User: The target is a coil containing protein from unclassified Caudoviricetes.

Target sequence: MEDLDYVIMYIEQKLGTGAVMEMMDYIEDKKAEEIVMSKHYVVKDLTFSIVDNENLYYKSWDERYEVGNIEGMELTEHKGQAFKFPCHCDAHKFIEQNGLRGHCFVEEM

Starting nanobody, numbered sequentially: QVQLQESGGGLVAAGGSLRLSCAASGNIFNIVLMGWYRQAPGKERELVASISRSGTAIYADSVKGRFTISRDNAKNTVYLAMASLKPEDTAVYYCAAYTAERYSDYAPNNEPHGYWGQGTQVTVSS

Predicted starting complex, target first:
């Protein structure tokens, strides 16, 4: 932040306060985008996890199967390998579109 | 704690039908999912069918069109209607239930808990 302060002072001195305010708005917008992009959601399975007594997460869809056929749903016990949804709404839509409501749940990473 | 009691298993000829029942008792208010799983000798336990509290059902491919899962929430009982039975359906059938303190579309506050019944043998003769 000290380095940013010197940059802000230089820009204000050369280009005026309006340029600084515009730059700061842009930076705040980019930081908000990065925060949104860094938050991920995973889909946690209950139906198959009971067999292994382990947490299972949606990883990928086997392309040999139609969407909605649970045989196509590949699962992983490693949350870090799970498919990452950028928002809760996308994860929930995936669950609904595949007929998995009540069988899978959205979990924040 | 949840207790699960299966019934309705037995011996049946190929092409025949059976109906399994699973009654849940104990701390049943938080049951969010119930299902049937089976284990044949020398094989791992596998999903047959499961049904959510709202009535959404999913099936293993091997039983689609032949088996129907249903749930009576008032009785906390799940049923598996099995038709067109094949020798390959021979297994011990287990009822399972998951509980969670919340059953919204979000993750539960506490980790869900899974419970199993004792199993009921289904034998399909050729």
């Amino acid at each position: 932040m000290e380095d940013l302060d010197y940059v802000i002072m230089y820009i204000e001195q050369k280009l005026g306060t309006g340029a600084v305010m515009e730059m700061m708005d842009y930076i705040e917008d980019k930081k908000a985008e990065e925060i949104v992009m860094s938050k991920h959601y995973v889909v946690k399975d209950l139906t198959f996890s009971i067999v292994d007594n382990e947490n299972l997460y949606y990883k990928s869809w086997d392309e040999r199967y139609e969407v909605g056929n649970i045989e196509g749903m590949e699962l992983t016990e490693h949350k870090g390998q799970a498919f990452k949804f950028p928002c809760h709404c996308d994860a929930h839509k995936f669950i609904e579109q595949n007929g998995l409501r009540g069988h899978c749940f959205v979990e924040e990473m | 704690q949840v207790q699960l009691q299966e019934s309705g298993g037995g011996l049946v000829a190929a092409g025949g039908s059976l109906r399994l029942s699973c009654a849940a008792s104990g701390n049943i208010f938080n049951i969010v999912l119930m299902g049937w799983y089976r284990q044949a000798p020398g094989k791992e336990r596998e999903l047959v069918a499961s049904i959510s509290r709202s009535g959404t059902a999913i099936y293993a491919d091997s039983v689609k069109g032949r088996f129907t899962i249903s749930r009576d929430n008032a009785k906390n009982t799940v049923y598996l209607a099995m038709a067109s039975l094949k020798p390959e359906d021979t297994a011990v059938y287990y009822c399972a239930a998951y509980t969670a303190e919340r059953y919204s579309d979000y993750a539960p506050n506490n980790e869900p808990h899974g419970y199993w019944g004792q199993g009921t043998q289904v034998t399909v003769s050729s």

Advisor: All structures and effects here are computed rather than measured, with each effect reflecting how a model rates the predicted interface.

User: What do I58→N and A107→T do to the nanobody in the first trial?

Advisor: The predicted effect is strongly negative. In the parent sequence, CDR2 residue I58 packs against target T47, I70 and H103, while A107 in CDR3 touches target E107 and shares a backbone hydrogen bond with target V106. The variant has no reliable binding pose. Losing hydrophobic packing at 58 could contribute, but neither substitution is isolated.

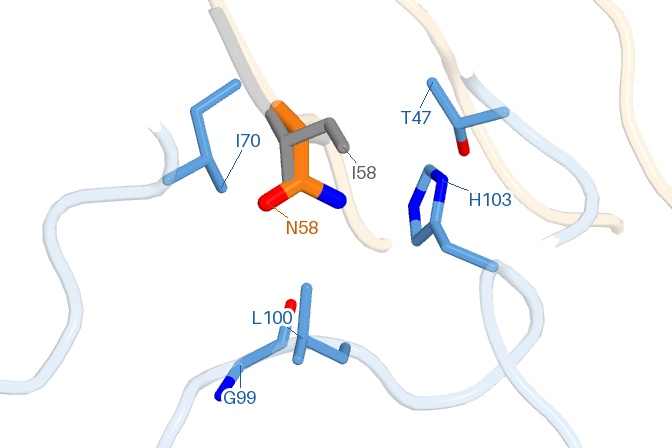
I58→N overlaid on the parent pose, with the old side chain gray, the new one orange and target T47, I70 and H103 blue. In every panel, a dashed line is a polar contact in that particular model; the text goes by what most predictions agree on, which may be fewer bonds.

User: What about I51→F with H113→R?

Advisor: Together they have a negative predicted effect, and the model cannot place the nanobody confidently. Its I51 in CDR2 only grazes target H103, and its H113 in CDR3 has no consistent partner, so the contacts offer little explanation.

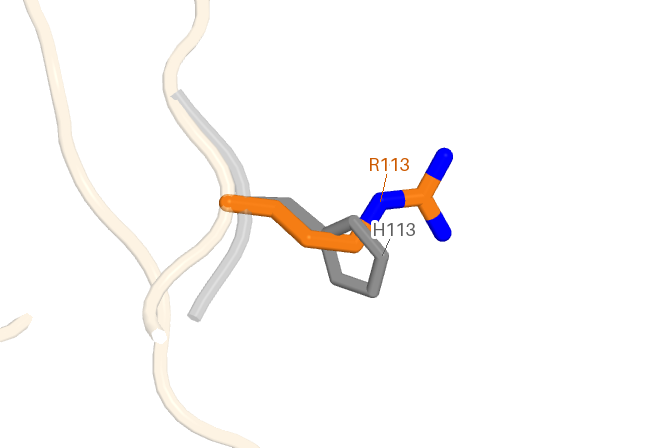
H113→R overlaid on the parent pose, with no target residue close enough to draw.

User: How do S50→M and S52→D fare?

Advisor: The predicted effect is strongly negative. In CDR2, S50 hydrogen-bonds to target H103 and S52 rests against target G102, but the variant has no dependable pose. A longer side chain or a new charge may fit poorly where these small serines sit.

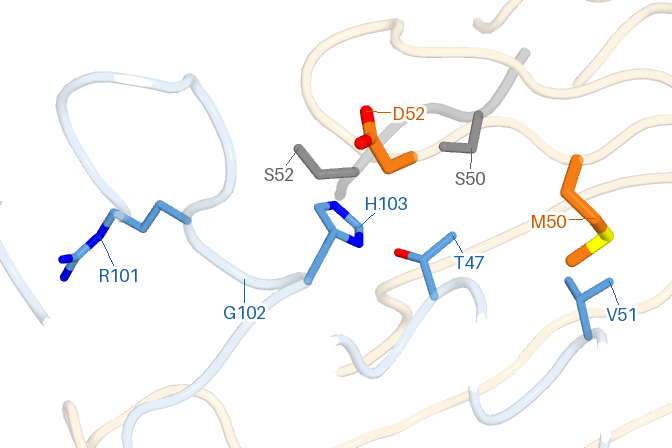
S50→M and S52→D with target T47, R101, G102 and H103.

User: And I51→F alone?

Advisor: By itself it has a strongly negative predicted effect, again leaving the pose uncertain. Since I51 hardly meets target H103, the ring may instead disturb the nanobody's own packing beneath CDR2.

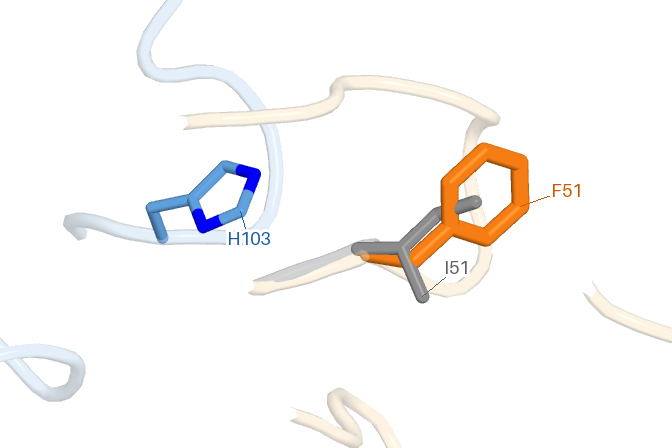
I51→F overlaid on the parent pose near target H103.

User: What happens with I58→V and D105→I?

Advisor: This pair's predicted effect is strongly negative, with no trustworthy pose. Valine shortens the side chain lying against target T47, I70 and H103. In CDR3, isoleucine cannot supply D105's hydrogen bond to target H92, although it removes a like charge near target E96. Either substitution could be responsible.

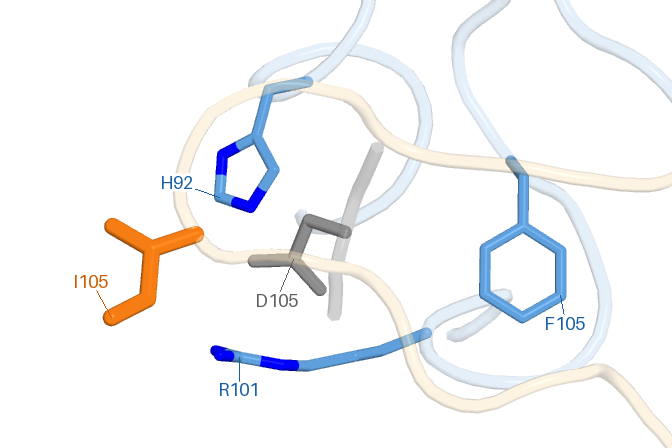
D105→I overlaid on the parent pose near target H92, R101 and F105.

User: What does I58→A do?

Advisor: Its predicted effect is strongly negative. Alanine removes most of the side chain that packs against target T47, I70 and H103, and the pose becomes unreliable. This suggests that isoleucine's hydrophobic bulk matters here, consistent with the variants containing asparagine or valine.

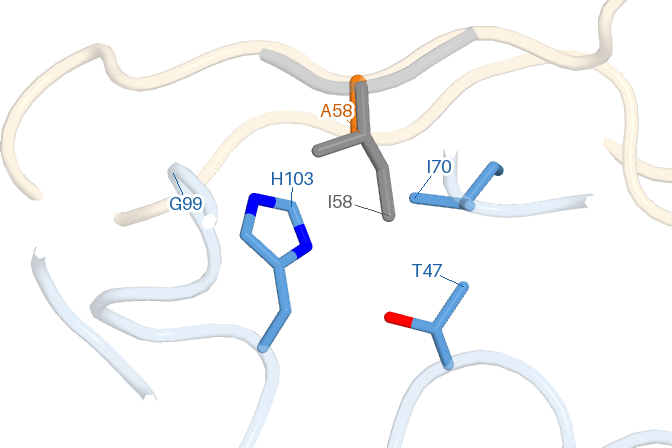
I58→A overlaid on the parent pose near target T47, I70 and H103.

User: How about Y98→I?

Advisor: The predicted effect is positive, so I98 enters the parent sequence. This CDR3 position still packs against target L46 and I50 but gives up its hydrogen bond to target S49. Elsewhere, nanobody D105 loses its packing against target H92, and both D105 and A107 lose backbone hydrogen bonds to target V106. Fewer contacts do not explain a gain, though a compact aliphatic side chain may suit this hydrophobic patch better.

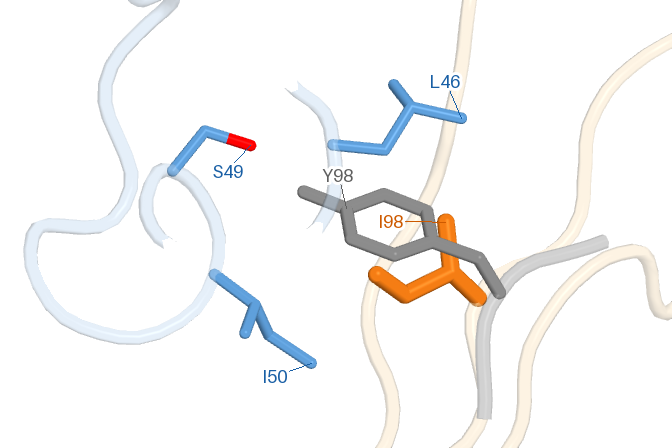
Y98→I with target L46, S49 and I50.

User: What follows from D105→W?

Advisor: A strongly negative predicted effect follows, with no convincing pose. Nanobody D105 now only brushes target H92, so lost contacts explain little. Both hydrophobic replacements tried here appear in weaker designs, hinting that CDR3 prefers a small polar residue at this spot.

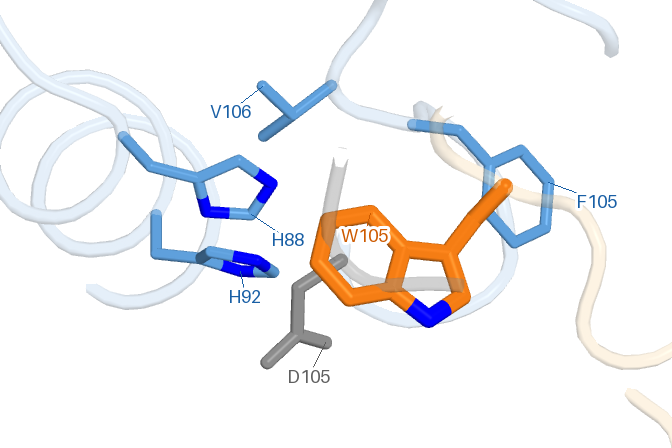
D105→W overlaid on the parent pose near target H88, H92, F105 and V106.

User: And Y106→T?

Advisor: The predicted effect is neutral, and the parent sequence stays. Y106 in CDR3 makes a backbone hydrogen bond to target H88, whereas threonine has no persistent contact. That bond appears dispensable.

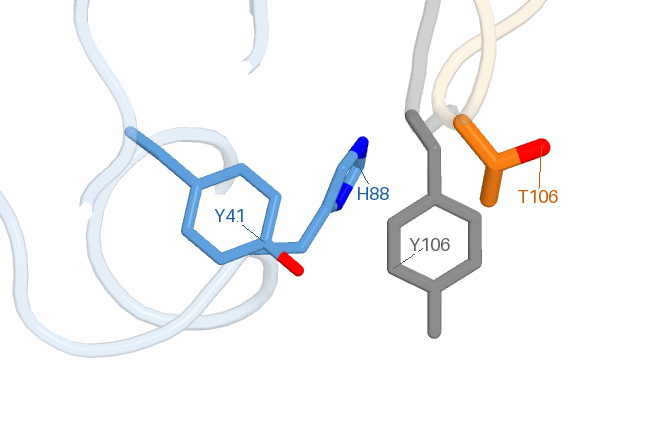
Y106→T with target Y41 and H88.

User: What does T56→N bring?

Advisor: It has a positive predicted effect and joins I98 in the parent sequence. In CDR2, T56 simply packs against target H103. N56 hydrogen-bonds to the backbone of target G99 and R101, while its own backbone bonds to H103. An amide can both donate and accept hydrogen bonds, which probably suits this loop's exposed backbone.

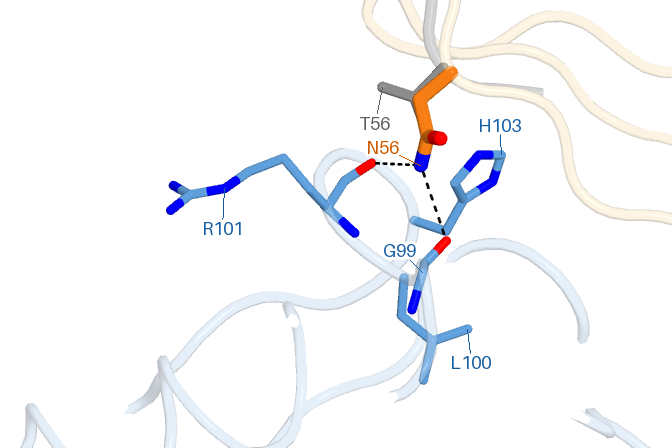
T56→N with target G99, L100, R101 and H103.

User: What about H113→R on its own?

Advisor: The predicted effect is strongly negative, and no clear pose emerges. Nanobody H113 has no lasting contact with the target, so the contacts leave this unexplained. Arginine might alter the shape of CDR3.

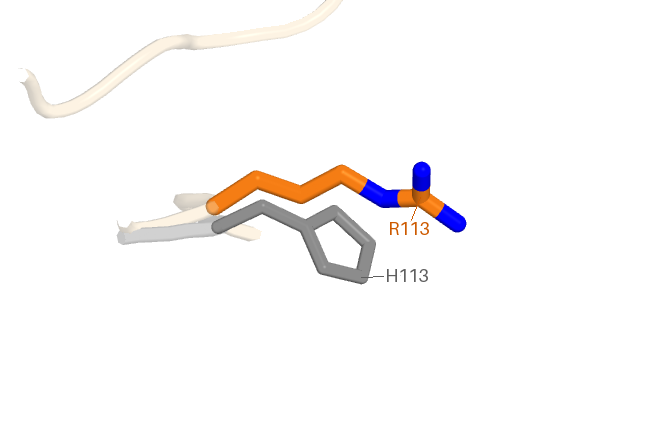
H113→R overlaid on the parent pose, with no target residue in drawing range.

User: How do S50→I and I51→T turn out?

Advisor: Their predicted effect is strongly negative, leaving the placement in doubt. Isoleucine cannot reproduce S50's hydrogen bond to target H103, and threonine adds polarity where I51 barely reaches that histidine. The trial cannot separate their contributions.

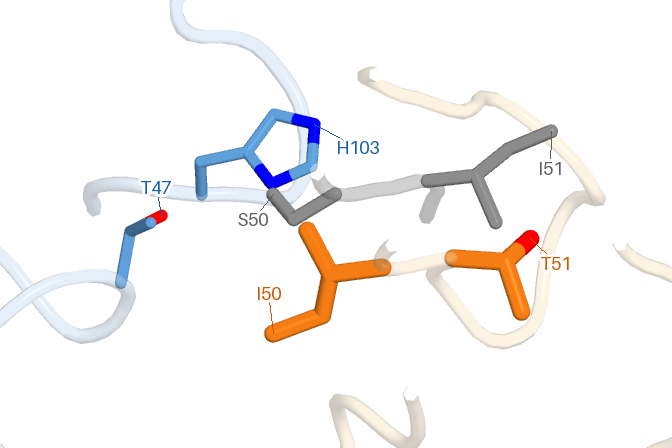
S50→I and I51→T with target T47 and H103.

User: What about L33→I with R53→D?

Advisor: The predicted effect is positive, and both are carried into the parent sequence. In CDR1, I33 packs against target L46, G102 and H103, just as leucine does. Position 53 in CDR2 has no stable partner before or after. The contacts therefore do not explain the gain. A subtler fit or the charge reversal could help, but neither substitution can take the credit alone.

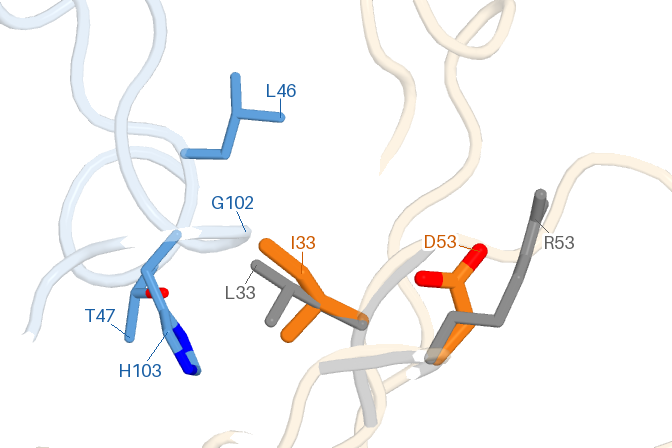
L33→I and R53→D with target L46, T47, G102 and H103.

User: What do S50→Q and S52→T do?

Advisor: They have a strongly negative predicted effect. Q50 keeps the hydrogen bond to target H103 and adds packing against it and target T47. T52 touches target H103 as well as G102, and nanobody I58 gains contact with target L100. However, nanobody I33, L47 and D61 lose their packing against target H103, T47 and E71, respectively. The larger side chains may push the surrounding interface out of position, so keeping the hydrogen bond seems insufficient.

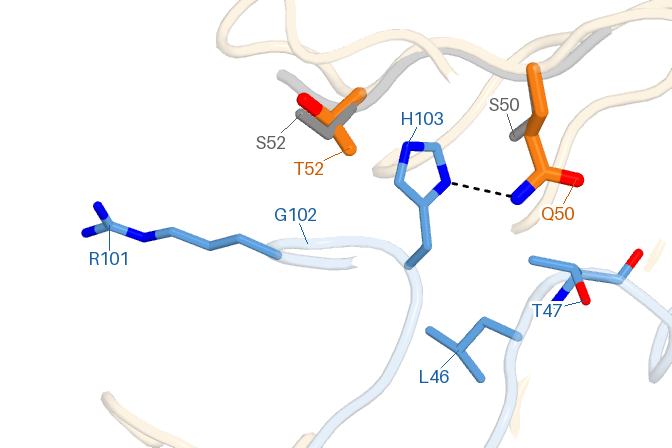
S50→Q and S52→T with target L46, T47, G102 and H103.

User: How does Y106→N compare?

Advisor: Its predicted effect is essentially neutral, so it is not kept. Y106 now packs against target Y41, and asparagine trades that for a hydrogen bond to target H88. Nanobody D105 and A107 also gain packing against target H92 and E107, without evident benefit.

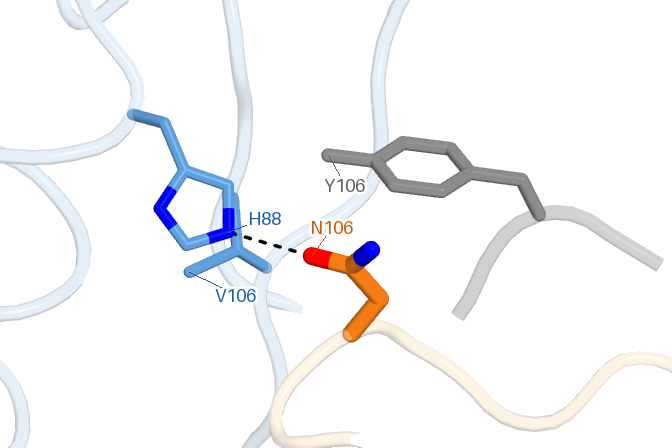
Y106→N near target H88 and V106, with the old nanobody overlaid on the new pose.

User: And Y106→N together with A107→V?

Advisor: Here too the predicted effect is neutral, and the parent sequence is unchanged. N106 gives up tyrosine's packing against target Y41 and only skims target H88, F105 and V106. V107 just reaches target V106, where alanine has no regular contact. These two positions seem peripheral in this parent sequence.

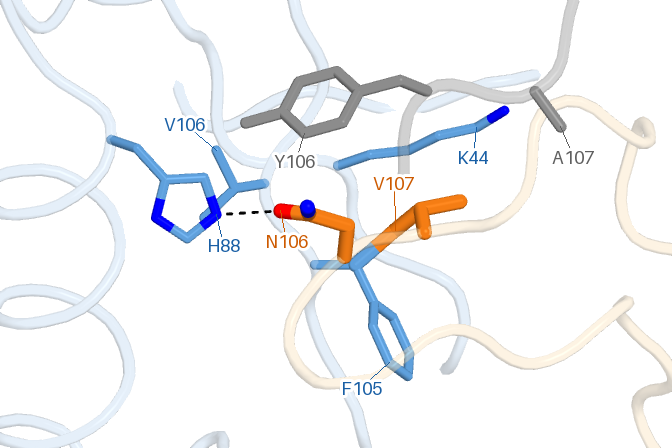
Y106→N and A107→V near target H88, F105 and V106, with the old nanobody overlaid on the new pose.

User: Which design is best overall?

Advisor: The one carrying L33→I, R53→D, T56→N and Y98→I. Its modelled interface is confident, and the predicted effect relative to the start is strongly positive.

Final sequence: QVQLQESGGGLVAAGGSLRLSCAASGNIFNIVIMGWYRQAPGKERELVASISDSGNAIYADSVKGRFTISRDNAKNTVYLAMASLKPEDTAVYYCAAITAERYSDYAPNNEPHGYWGQGTQVTVSS

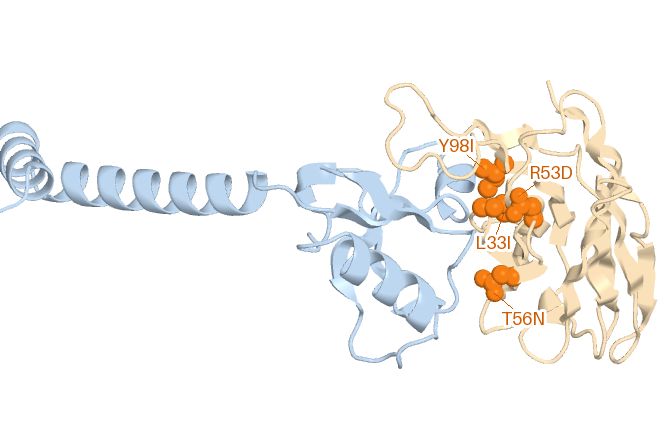
The final complex, with the target pale blue, the nanobody pale orange and the changed side chains as orange spheres.

User: What does this target want from a binder?

Advisor: The predictions favor hydrophobic packing along target L46 to I50, combined with polar contacts to the target's G99 to H103 loop.

Nanobody I33, I58 and I98 supply aliphatic packing, and P112 also meets target L46. In the framework, nanobody Y37 hydrogen-bonds to the backbone of target T47 and packs against target I50 and V51. Nanobody L47 covers target T47 and F48, W116 touches target I50, and D61 hydrogen-bonds to target N69. These framework residues and P112 are not varied, so their importance is inferred from contacts alone.

Against the target loop, the predictions favor an amide at nanobody position 56 and small serines at 50 and 52, though those serines are only ever changed alongside another residue. Position 106 tolerates tyrosine, threonine or asparagine. The predictions argue against shrinking nanobody I58 or enlarging the serines, and against I51→F, D105→W and H113→R, even though those three positions make little or no contact with the target.